# Mutations in a nanobody directed at a Pantoea HNH endonuclease

The target is an HNH endonuclease from Pantoea, possibly a single domain of it: MFYSKLKRQKSYEKKKDGSYYAYNHYKEAIIQDCLESCVYCDVHYREHAFEGMQLDHFRPQDYFKEHINNPENLVLSCPKCNRLKSNHWPGDKKDFNKPSHDGVIGFIDPFVEDIQEYYCVDSKGFLQALKEPAPYVIEILDLNRPSRIKVRQLRIIRSLLSKALKDIDNRVDFSI

The starting nanobody, numbered sequentially along the chain: EVQLVESGGGLVQAGGSLRLSCVASGIDVEDYVMAWYRQPPGNERDWVATIYQEKIIYADSVKGRFTVSRDNAKNTLYLQMNSLEPEDTATYYCWDTKNKIWGQGTLVTVSS

Modelled complex:
């Protein structure tokens, strides 16, 4: 199951003059705000040991240069999702406060909307789009690539094993 | 080949009810994410509701007034619309999100 709506911390540290530090300053805060997971594919830091995690400018810096160091424009991404997203932004490229999608295409802001309203995982580990713009996002970010299907299949297997062991013994809890 | 055919639209007075149908061929509606959208005259399409397996979600504007159901034996999706308002006037479309297939639409006109 995909993560539920995320919450940013209430404020991010600023310099004495009121401006933000360089965006890499906020990496640990953003990791915590995104629950150590890629906001696009939901892979957890520990589920892709060789890939690492990157800060991504949710609204691409190519179009939103004044927000490069704005931590409210930062999300956590796996390298593949970040690379595939690149500077794709079908929405308004000028106004930071405009919605991230138009209900047909665009990206879903995980701090504004509940991502679980857009996706569900089927029994084979495939991500299913429940409404637009989820089909656009799945396609652009290749969210059903083999590595991510495998992560979701392993989650399903772990859940079934934990349930079976609990039913047999009821004294062992694998829900870590 | 996948086809979706909507029907059941018409003219209805405010406060009235209509039931729309979407008959599918080439896919089984029980296996796919199916949705209702509507396009008011001169406006963009709006999402109305989605059904996938046991999960049904509704747009806030129709929640409590509209109900989605399906009949797997008839391979048909339904939209029951109650307490209709003039702003519900639109062409209603059935949508298969995986294959990106739209039906031809059925017009619903709600008069005041």
């Amino acid at each position: 199951m995909f993560y539920s709506k995320l919450k940013r911390q209430k404020s991010y540290e600023k310099k004495k003059d009121g401006s933000y530090y360089a965006y890499n300053h906020y990496k640990e805060a953003i990791i915590q705000d995104c629950l150590e997971s890629c906001v696009y594919c939901d892979v957890h830091y520990r589920e892709h040991a060789f890939e690492g995690m990157q800060l991504d400018h949710f609204r691409p810096q190519d179009y939103f240069k004044e927000h490069i160091n704005n931590p409210e424009n930062l999300v956590l991404s796996c390298p593949k999702c970040n690379r595939l997203k690149s500077n794709h932004w079908p929405g308004d490229k000028k106004d930071f406060n405009k919605p991230s999608h138009d209900g047909v295409i665009g990206f879903i802001d995980p701090f504004v909307e509940d991502i679980q309203e857009y996706y569900c995982v089927d029994s084979k580990g495939f991500l299913q789009a429940l409404k637009e713009p989820a089909p656009y996002v799945i396609e652009i970010l290749d969210l059903n690539r083999p590595s991510r299907i495998k992560v979701r299949q392993l989650r399903i297997i772990r859940s079934l094993l934990s349930k079976a062991l609990k039913d047999i013994d009821n004294r062992v809890d694998f829900s870590i | 080949e996948v086809q979706l055919v909507e029907s059941g639209g018409g003219l209805v007075q405010a406060g009235g009810s209509l039931r729309l149908s979407c008959v599918a061929s080439g896919i089984d509606v029980e296996d796919y994410v199916m949705a209702w959208y509507r396009q008011p005259p001169g406006n963009e399409r709006d999402w109305v509701a989605t059904i996938y397996q046991e999960k049904i979600i509704y747009a806030d504007s129709v929640k409590g007034r509209f109900t989605v159901s399906r009949d797997n034996a008839k391979n048909t999706l339904y939209l029951q619309m109650n307490s209709l308002e003039p702003e519900d006037t639109a062409t209603y479309y059935c949508w298969d999100t995986k294959n990106k297939i739209w039906g031809q639409g059925t017009l619903v006109t709600v008069s005041s």

All structures and binding effects described here are computed, not measured, and may be mistaken.

## Trial 1: Glutamate in place of Gln53, tryptophan in place of Ile57

Both mutations lie in the nanobody's CDR2, where Gln53 has no stable contact with the target and Ile57 rests against target Leu130. Predicted affinity is far lower than for the starting design, which remains the running best. No reliable binding pose emerges. The bulky indole may not fit beside Leu130, but this pairing cannot separate its effect from that of the new charge.

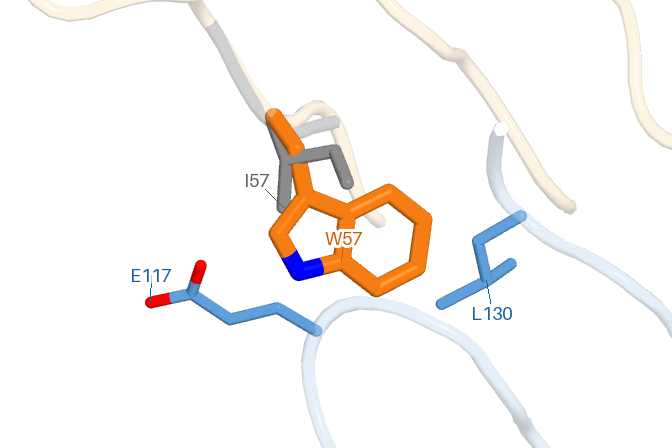
Tryptophan in place of Ile57, overlaid on the earlier pose near target Glu117 and Leu130, with the old side chain gray, the new one orange and target residues blue. Dashes in these pictures mark polar contacts in a single prediction; some don't hold up in repeat predictions, and the text doesn't count them.

## Trial 2: Alanine in place of Val33

In CDR1, Val33 lies against target Leu130. With alanine here, predicted affinity is higher, and the variant becomes the running best. Ala33 only grazes target Ala129 and Leu130, while the nanobody's Lys100 gains a contact with target Pro135. The smaller side chain may let the two surfaces settle together more comfortably.

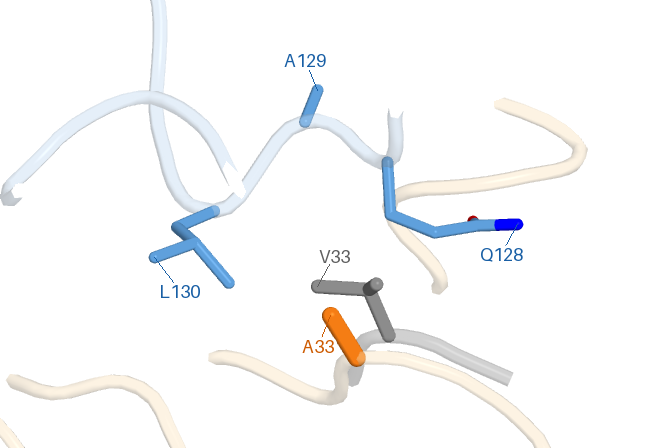
Alanine in place of Val33, with target Gln128, Ala129 and Leu130.

## Trial 3: Glutamate in place of Gln53, tryptophan in place of Ile57

The same pair now enters the Ala33 design, in which Gln53 still lacks a steady partner and Ile57 still meets target Leu130. Predicted affinity is much lower than for the running best, and the complex cannot be modelled with confidence. Trimming residue 33 apparently does nothing to accommodate these mutations.

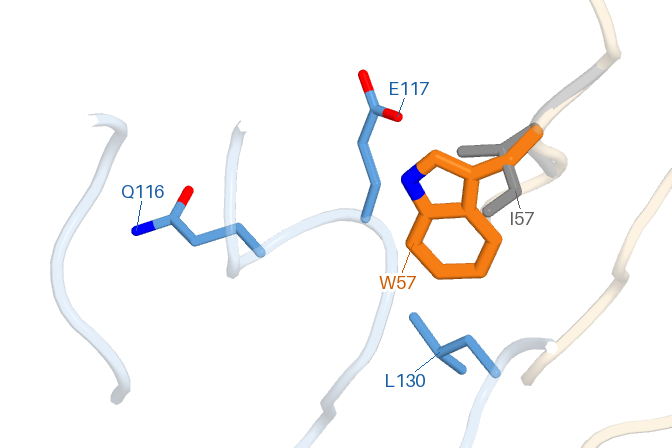
Tryptophan in place of Ile57, overlaid on the earlier pose near target Gln116, Glu117 and Leu130.

## Trial 4: Tyrosine in place of Ala33, phenylalanine in place of Lys100

Ala33 lightly touches target Ala129 and Leu130, while Lys100, in CDR3, contacts target Pro135 and forms a salt bridge with target Glu139. The two aromatic replacements give a far lower predicted affinity and are not kept. No dependable pose is found. Crowding at position 33 would fit the earlier gain from alanine, although the phenylalanine could also be responsible.

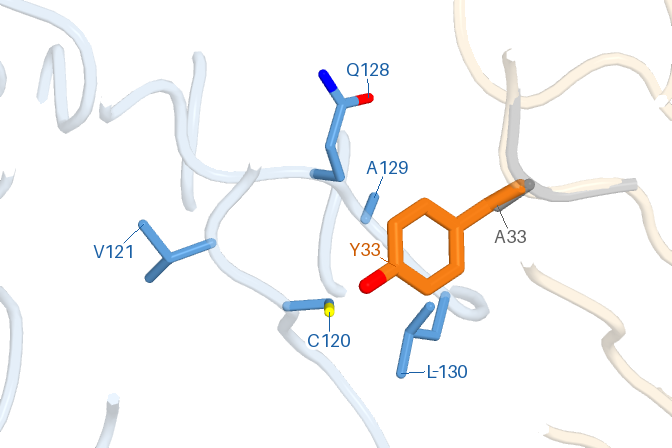
Tyrosine in place of Ala33, overlaid on the earlier pose near target Cys120, Val121 and Gln128 to Leu130.

## Trial 5: Tryptophan in place of Ile57

Here Ile57, which leans on target Leu130, is mutated alone. Predicted affinity falls far below that of the running best, so isoleucine stays. The pose is again uncertain, showing that tryptophan suffices for a loss like those in trials 1 and 3. Both side chains are hydrophobic, so the likely problem is the size and shape of the rigid ring.

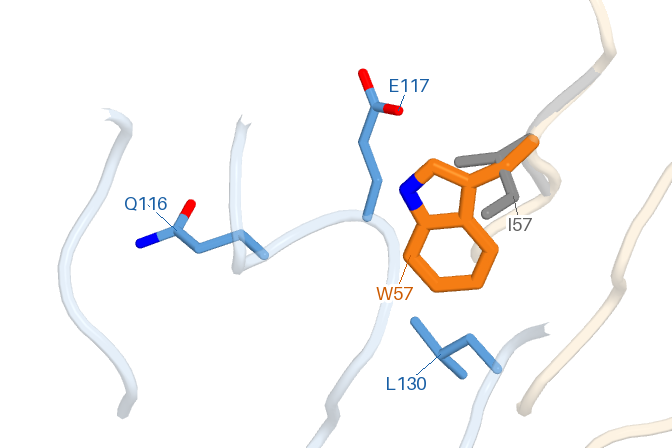
Tryptophan in place of Ile57, superimposed on the earlier pose beside target Gln116, Glu117 and Leu130.

## Trial 6: Arginine in place of Tyr52, asparagine in place of Lys55

Within CDR2, Tyr52 covers target Cys120, Gln128 and Leu130. Lys55 also lies against Leu130 and hydrogen-bonds to the backbone of target Gln116. The variant has a much lower predicted affinity and is set aside. It yields no trustworthy pose. Arginine may be ill suited to this partly nonpolar patch, or asparagine too short to replace lysine's contacts.

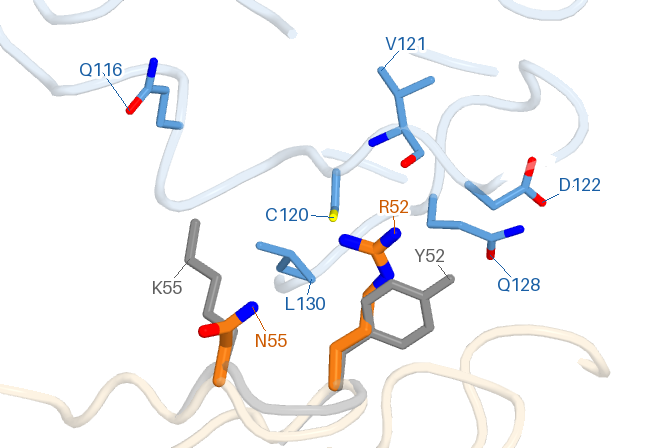
Arginine in place of Tyr52 and asparagine in place of Lys55, overlaid on the earlier pose near target Gln116, Cys120, Gln128 and Leu130.

## Trial 7: Serine in place of Tyr52, glutamine in place of Lys100

These mutations remove the ring that covers target Cys120, Gln128 and Leu130, along with the charge that pairs with target Glu139. Predicted affinity is higher, and both pass into the running best.

Ser52 just brushes Cys120 and Leu130, and Gln100 keeps the contact with target Pro135 without the salt bridge. The nanobody's Asp31 and Ala33 gain backbone hydrogen bonds to Gln128. Losing the ring may allow CDR1 to approach this target strand, though neither mutation is tested alone.

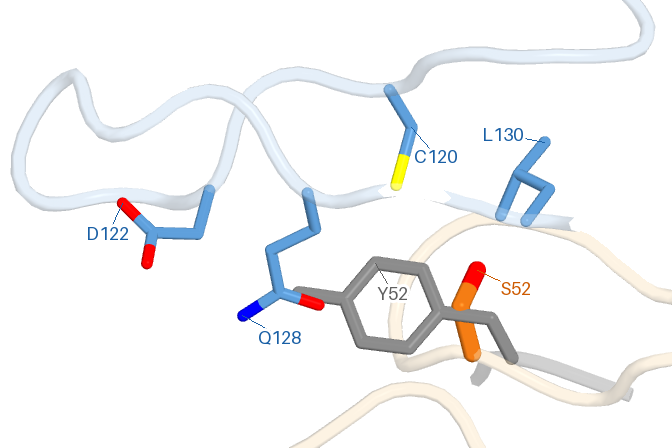
Serine in place of Tyr52, with target Cys120, Asp122, Gln128 and Leu130.

## Trial 8: Phenylalanine in place of Asp31, glutamate in place of Gln53

Asp31 makes a backbone hydrogen bond to target Gln128, whereas Gln53 has no lasting contact. Together the mutations yield a higher predicted affinity and a new running best. Phe31 retains the backbone bond, and Glu53 adds a hydrogen bond to the backbone of target Ser123. A carboxylate is a good acceptor for a backbone amide in a loop, which may explain the gain, but phenylalanine could contribute too.

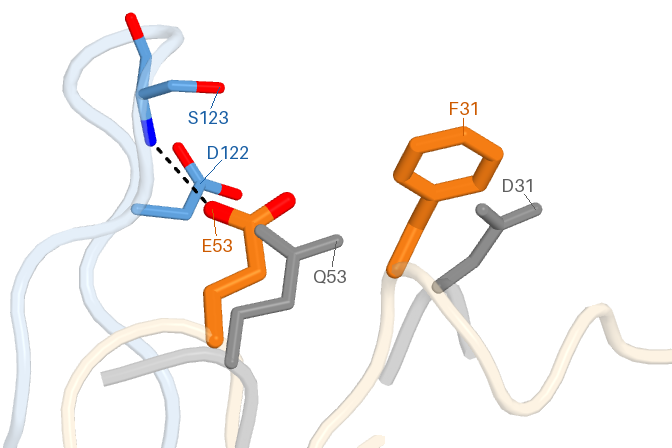
Glutamate in place of Gln53 and phenylalanine in place of Asp31, with target Asp122 and Ser123.

## Trial 9: Arginine in place of Asn99

Asn99 sits in CDR3 without consistently touching the target. Arginine brings a lower predicted affinity, leaving the running best unchanged. It finds no steady partner either, so the contacts do not explain the decline.

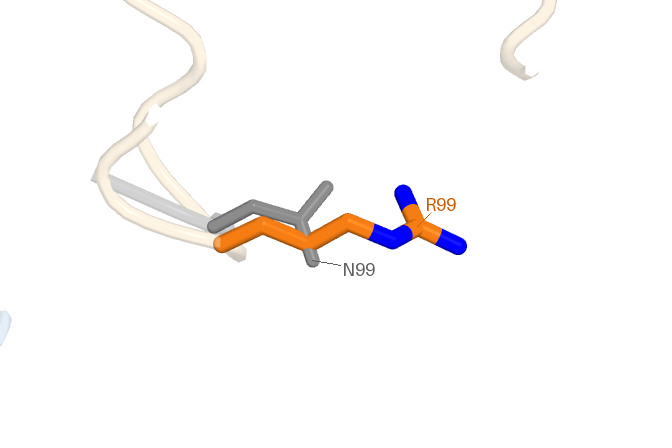
Arginine in place of Asn99, with no target residue near enough to draw.

## Trial 10: Tryptophan in place of Ile57, glycine in place of Lys98

Ile57 now rests on target Glu117 as well as Leu130, while Lys98, in CDR3, has no stable contact. Predicted affinity is far lower, and neither mutation is retained. The model offers no convincing pose, as with every earlier Trp57 variant. Tryptophan is thus the likelier cause, although glycine may add to the loss.

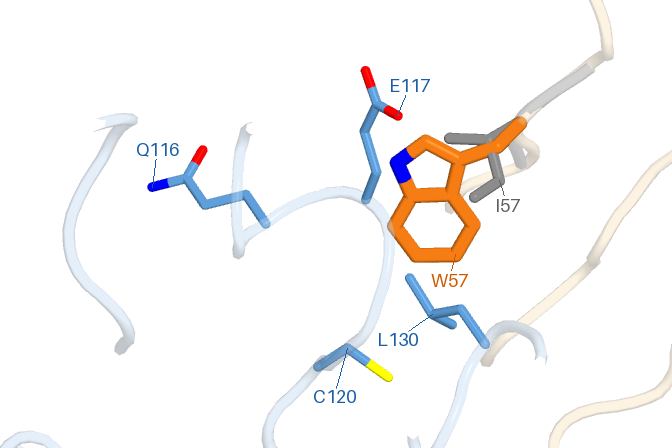
Tryptophan in place of Ile57, overlaid on the earlier pose near target Gln116, Glu117, Cys120 and Leu130.

## Trial 11: Glutamate in place of Tyr32, tyrosine in place of Thr97

Tyr32, in CDR1, only skims target Gln128. Thr97, in CDR3, sits against target Ala129 and hydrogen-bonds to its backbone. The running best stands, since this variant's predicted affinity is much lower. Its placement on the target is unresolved. Tyrosine probably cannot reproduce threonine's close approach to the backbone, though the change at position 32 may also disturb CDR1.

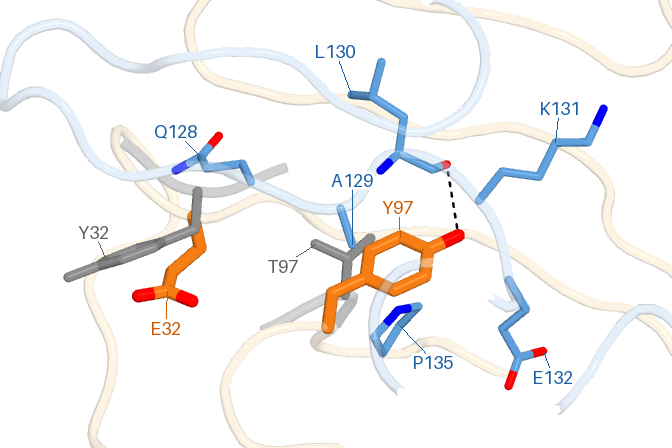
Tyrosine in place of Thr97 and glutamate in place of Tyr32, with target Gln128 to Glu132 and Pro135.

## Trial 12: Glycine in place of Lys98

Lys98, which has no regular partner on the target, is now replaced alone. The result is a lower predicted affinity, though the drop is smaller than in trial 10, and lysine is kept. Gly98 makes no steady contact, so the interface offers no direct explanation. Glycine might loosen the loop that holds neighbouring Thr97.

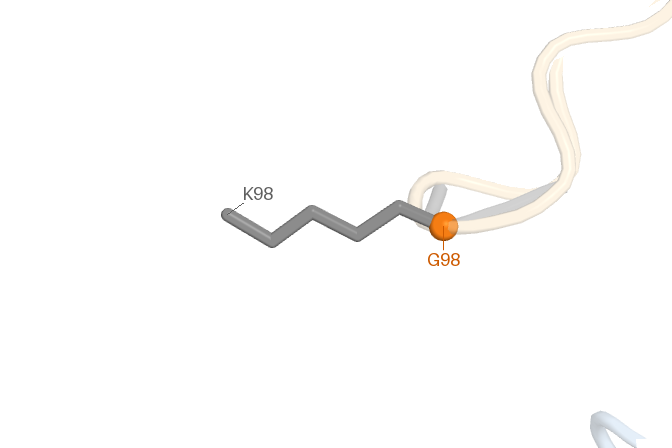
Glycine in place of Lys98, with no target residue close enough to show.

## Trial 13: Isoleucine in place of Val29

Val29 belongs to CDR1 and makes no sustained contact with the target. Predicted affinity is essentially unchanged, and the running best keeps valine. Ile29 likewise has no stable partner, consistent with a conservative mutation outside the contact surface.

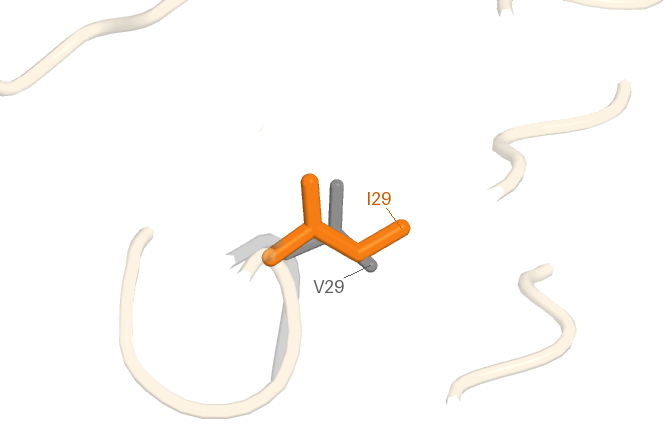
Isoleucine in place of Val29, with no target residue within drawing range.

## Trial 14: Proline in place of Tyr32, leucine in place of Thr97

The mutations affect Tyr32, in slight contact with target Gln128, and Thr97, bonded to the backbone of target Ala129. Predicted affinity comes out far lower, and the pair is dropped. No pose is well supported. Leucine lacks threonine's hydroxyl, and proline could distort the backbone between the nanobody's Phe31 and Ala33, both bonded to Gln128. Either might account for the loss.

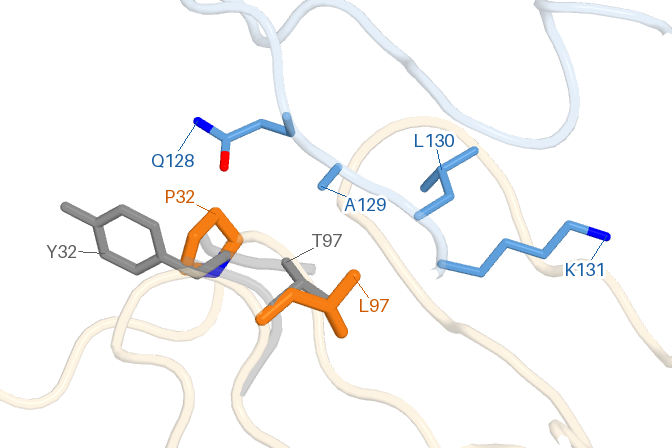
Leucine in place of Thr97 and proline in place of Tyr32, with target Gln128, Ala129, Leu130 and Lys131.

## Trial 15: Tryptophan in place of Tyr32, tyrosine in place of Thr50

Tyr32 grazes target Gln128, while Thr50, in CDR2, presses against target Leu130 and hydrogen-bonds to its backbone. With both enlarged, predicted affinity is much lower, and the running best holds. No credible pose results. Tyrosine may be too large for the threonine's site, but every variant at position 32 also fares badly, so the cause remains open.

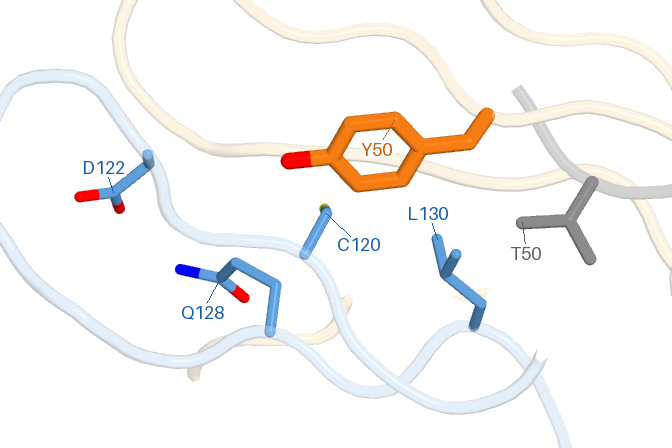
Tyrosine in place of Thr50, with target Cys120, Asp122, Gln128 and Leu130.

## The resulting design

The best design overall is that of trial 8, carrying Phe31, Ala33, Ser52, Glu53 and Gln100. Its interface is modelled with confidence, and its predicted affinity is far higher than at the start.

Its sequence is: EVQLVESGGGLVQAGGSLRLSCVASGIDVEFYAMAWYRQPPGNERDWVATISEEKIIYADSVKGRFTVSRDNAKNTLYLQMNSLEPEDTATYYCWDTKNQIWGQGTLVTVSS

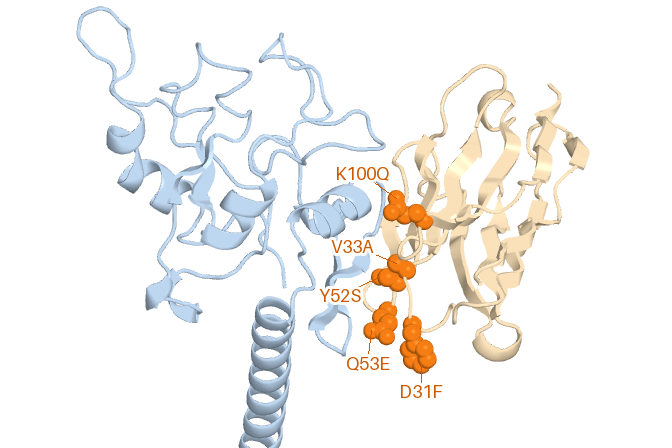
The whole final complex, with the target pale blue, the nanobody pale orange and side chains that differ from the start as orange spheres.

## What this target wants from a binder

The predictions favor close hydrogen bonding along the target's stretch from Gln128 to Glu132. Nanobody residues 31 and 33 make backbone bonds to Gln128, while Thr97, Thr50 and framework Tyr37 bond to the backbones of Ala129, Leu130 and Glu132, respectively. At the margins, the nanobody's Glu53 and Lys55 reach the backbones of target Ser123 and Gln116.

Around target Leu130, the preferred nanobody side chains are compact or flexible: alanine at 33, threonine at 50, serine at 52, lysine at 55 and isoleucine at 57. The nanobody's Trp47 and Trp95 lie against target Lys131, and Trp95 joins Gln100 on target Pro135. The salt bridge to target Glu139 appears dispensable.

The predictions argue most clearly against tryptophan at nanobody position 57, and less strongly against glycine at 98 and arginine at 99. Larger residues at 33, 50 or 97, replacements for Tyr32, and Arg52 with Asn55 are also disfavored, although that evidence comes only from paired mutations.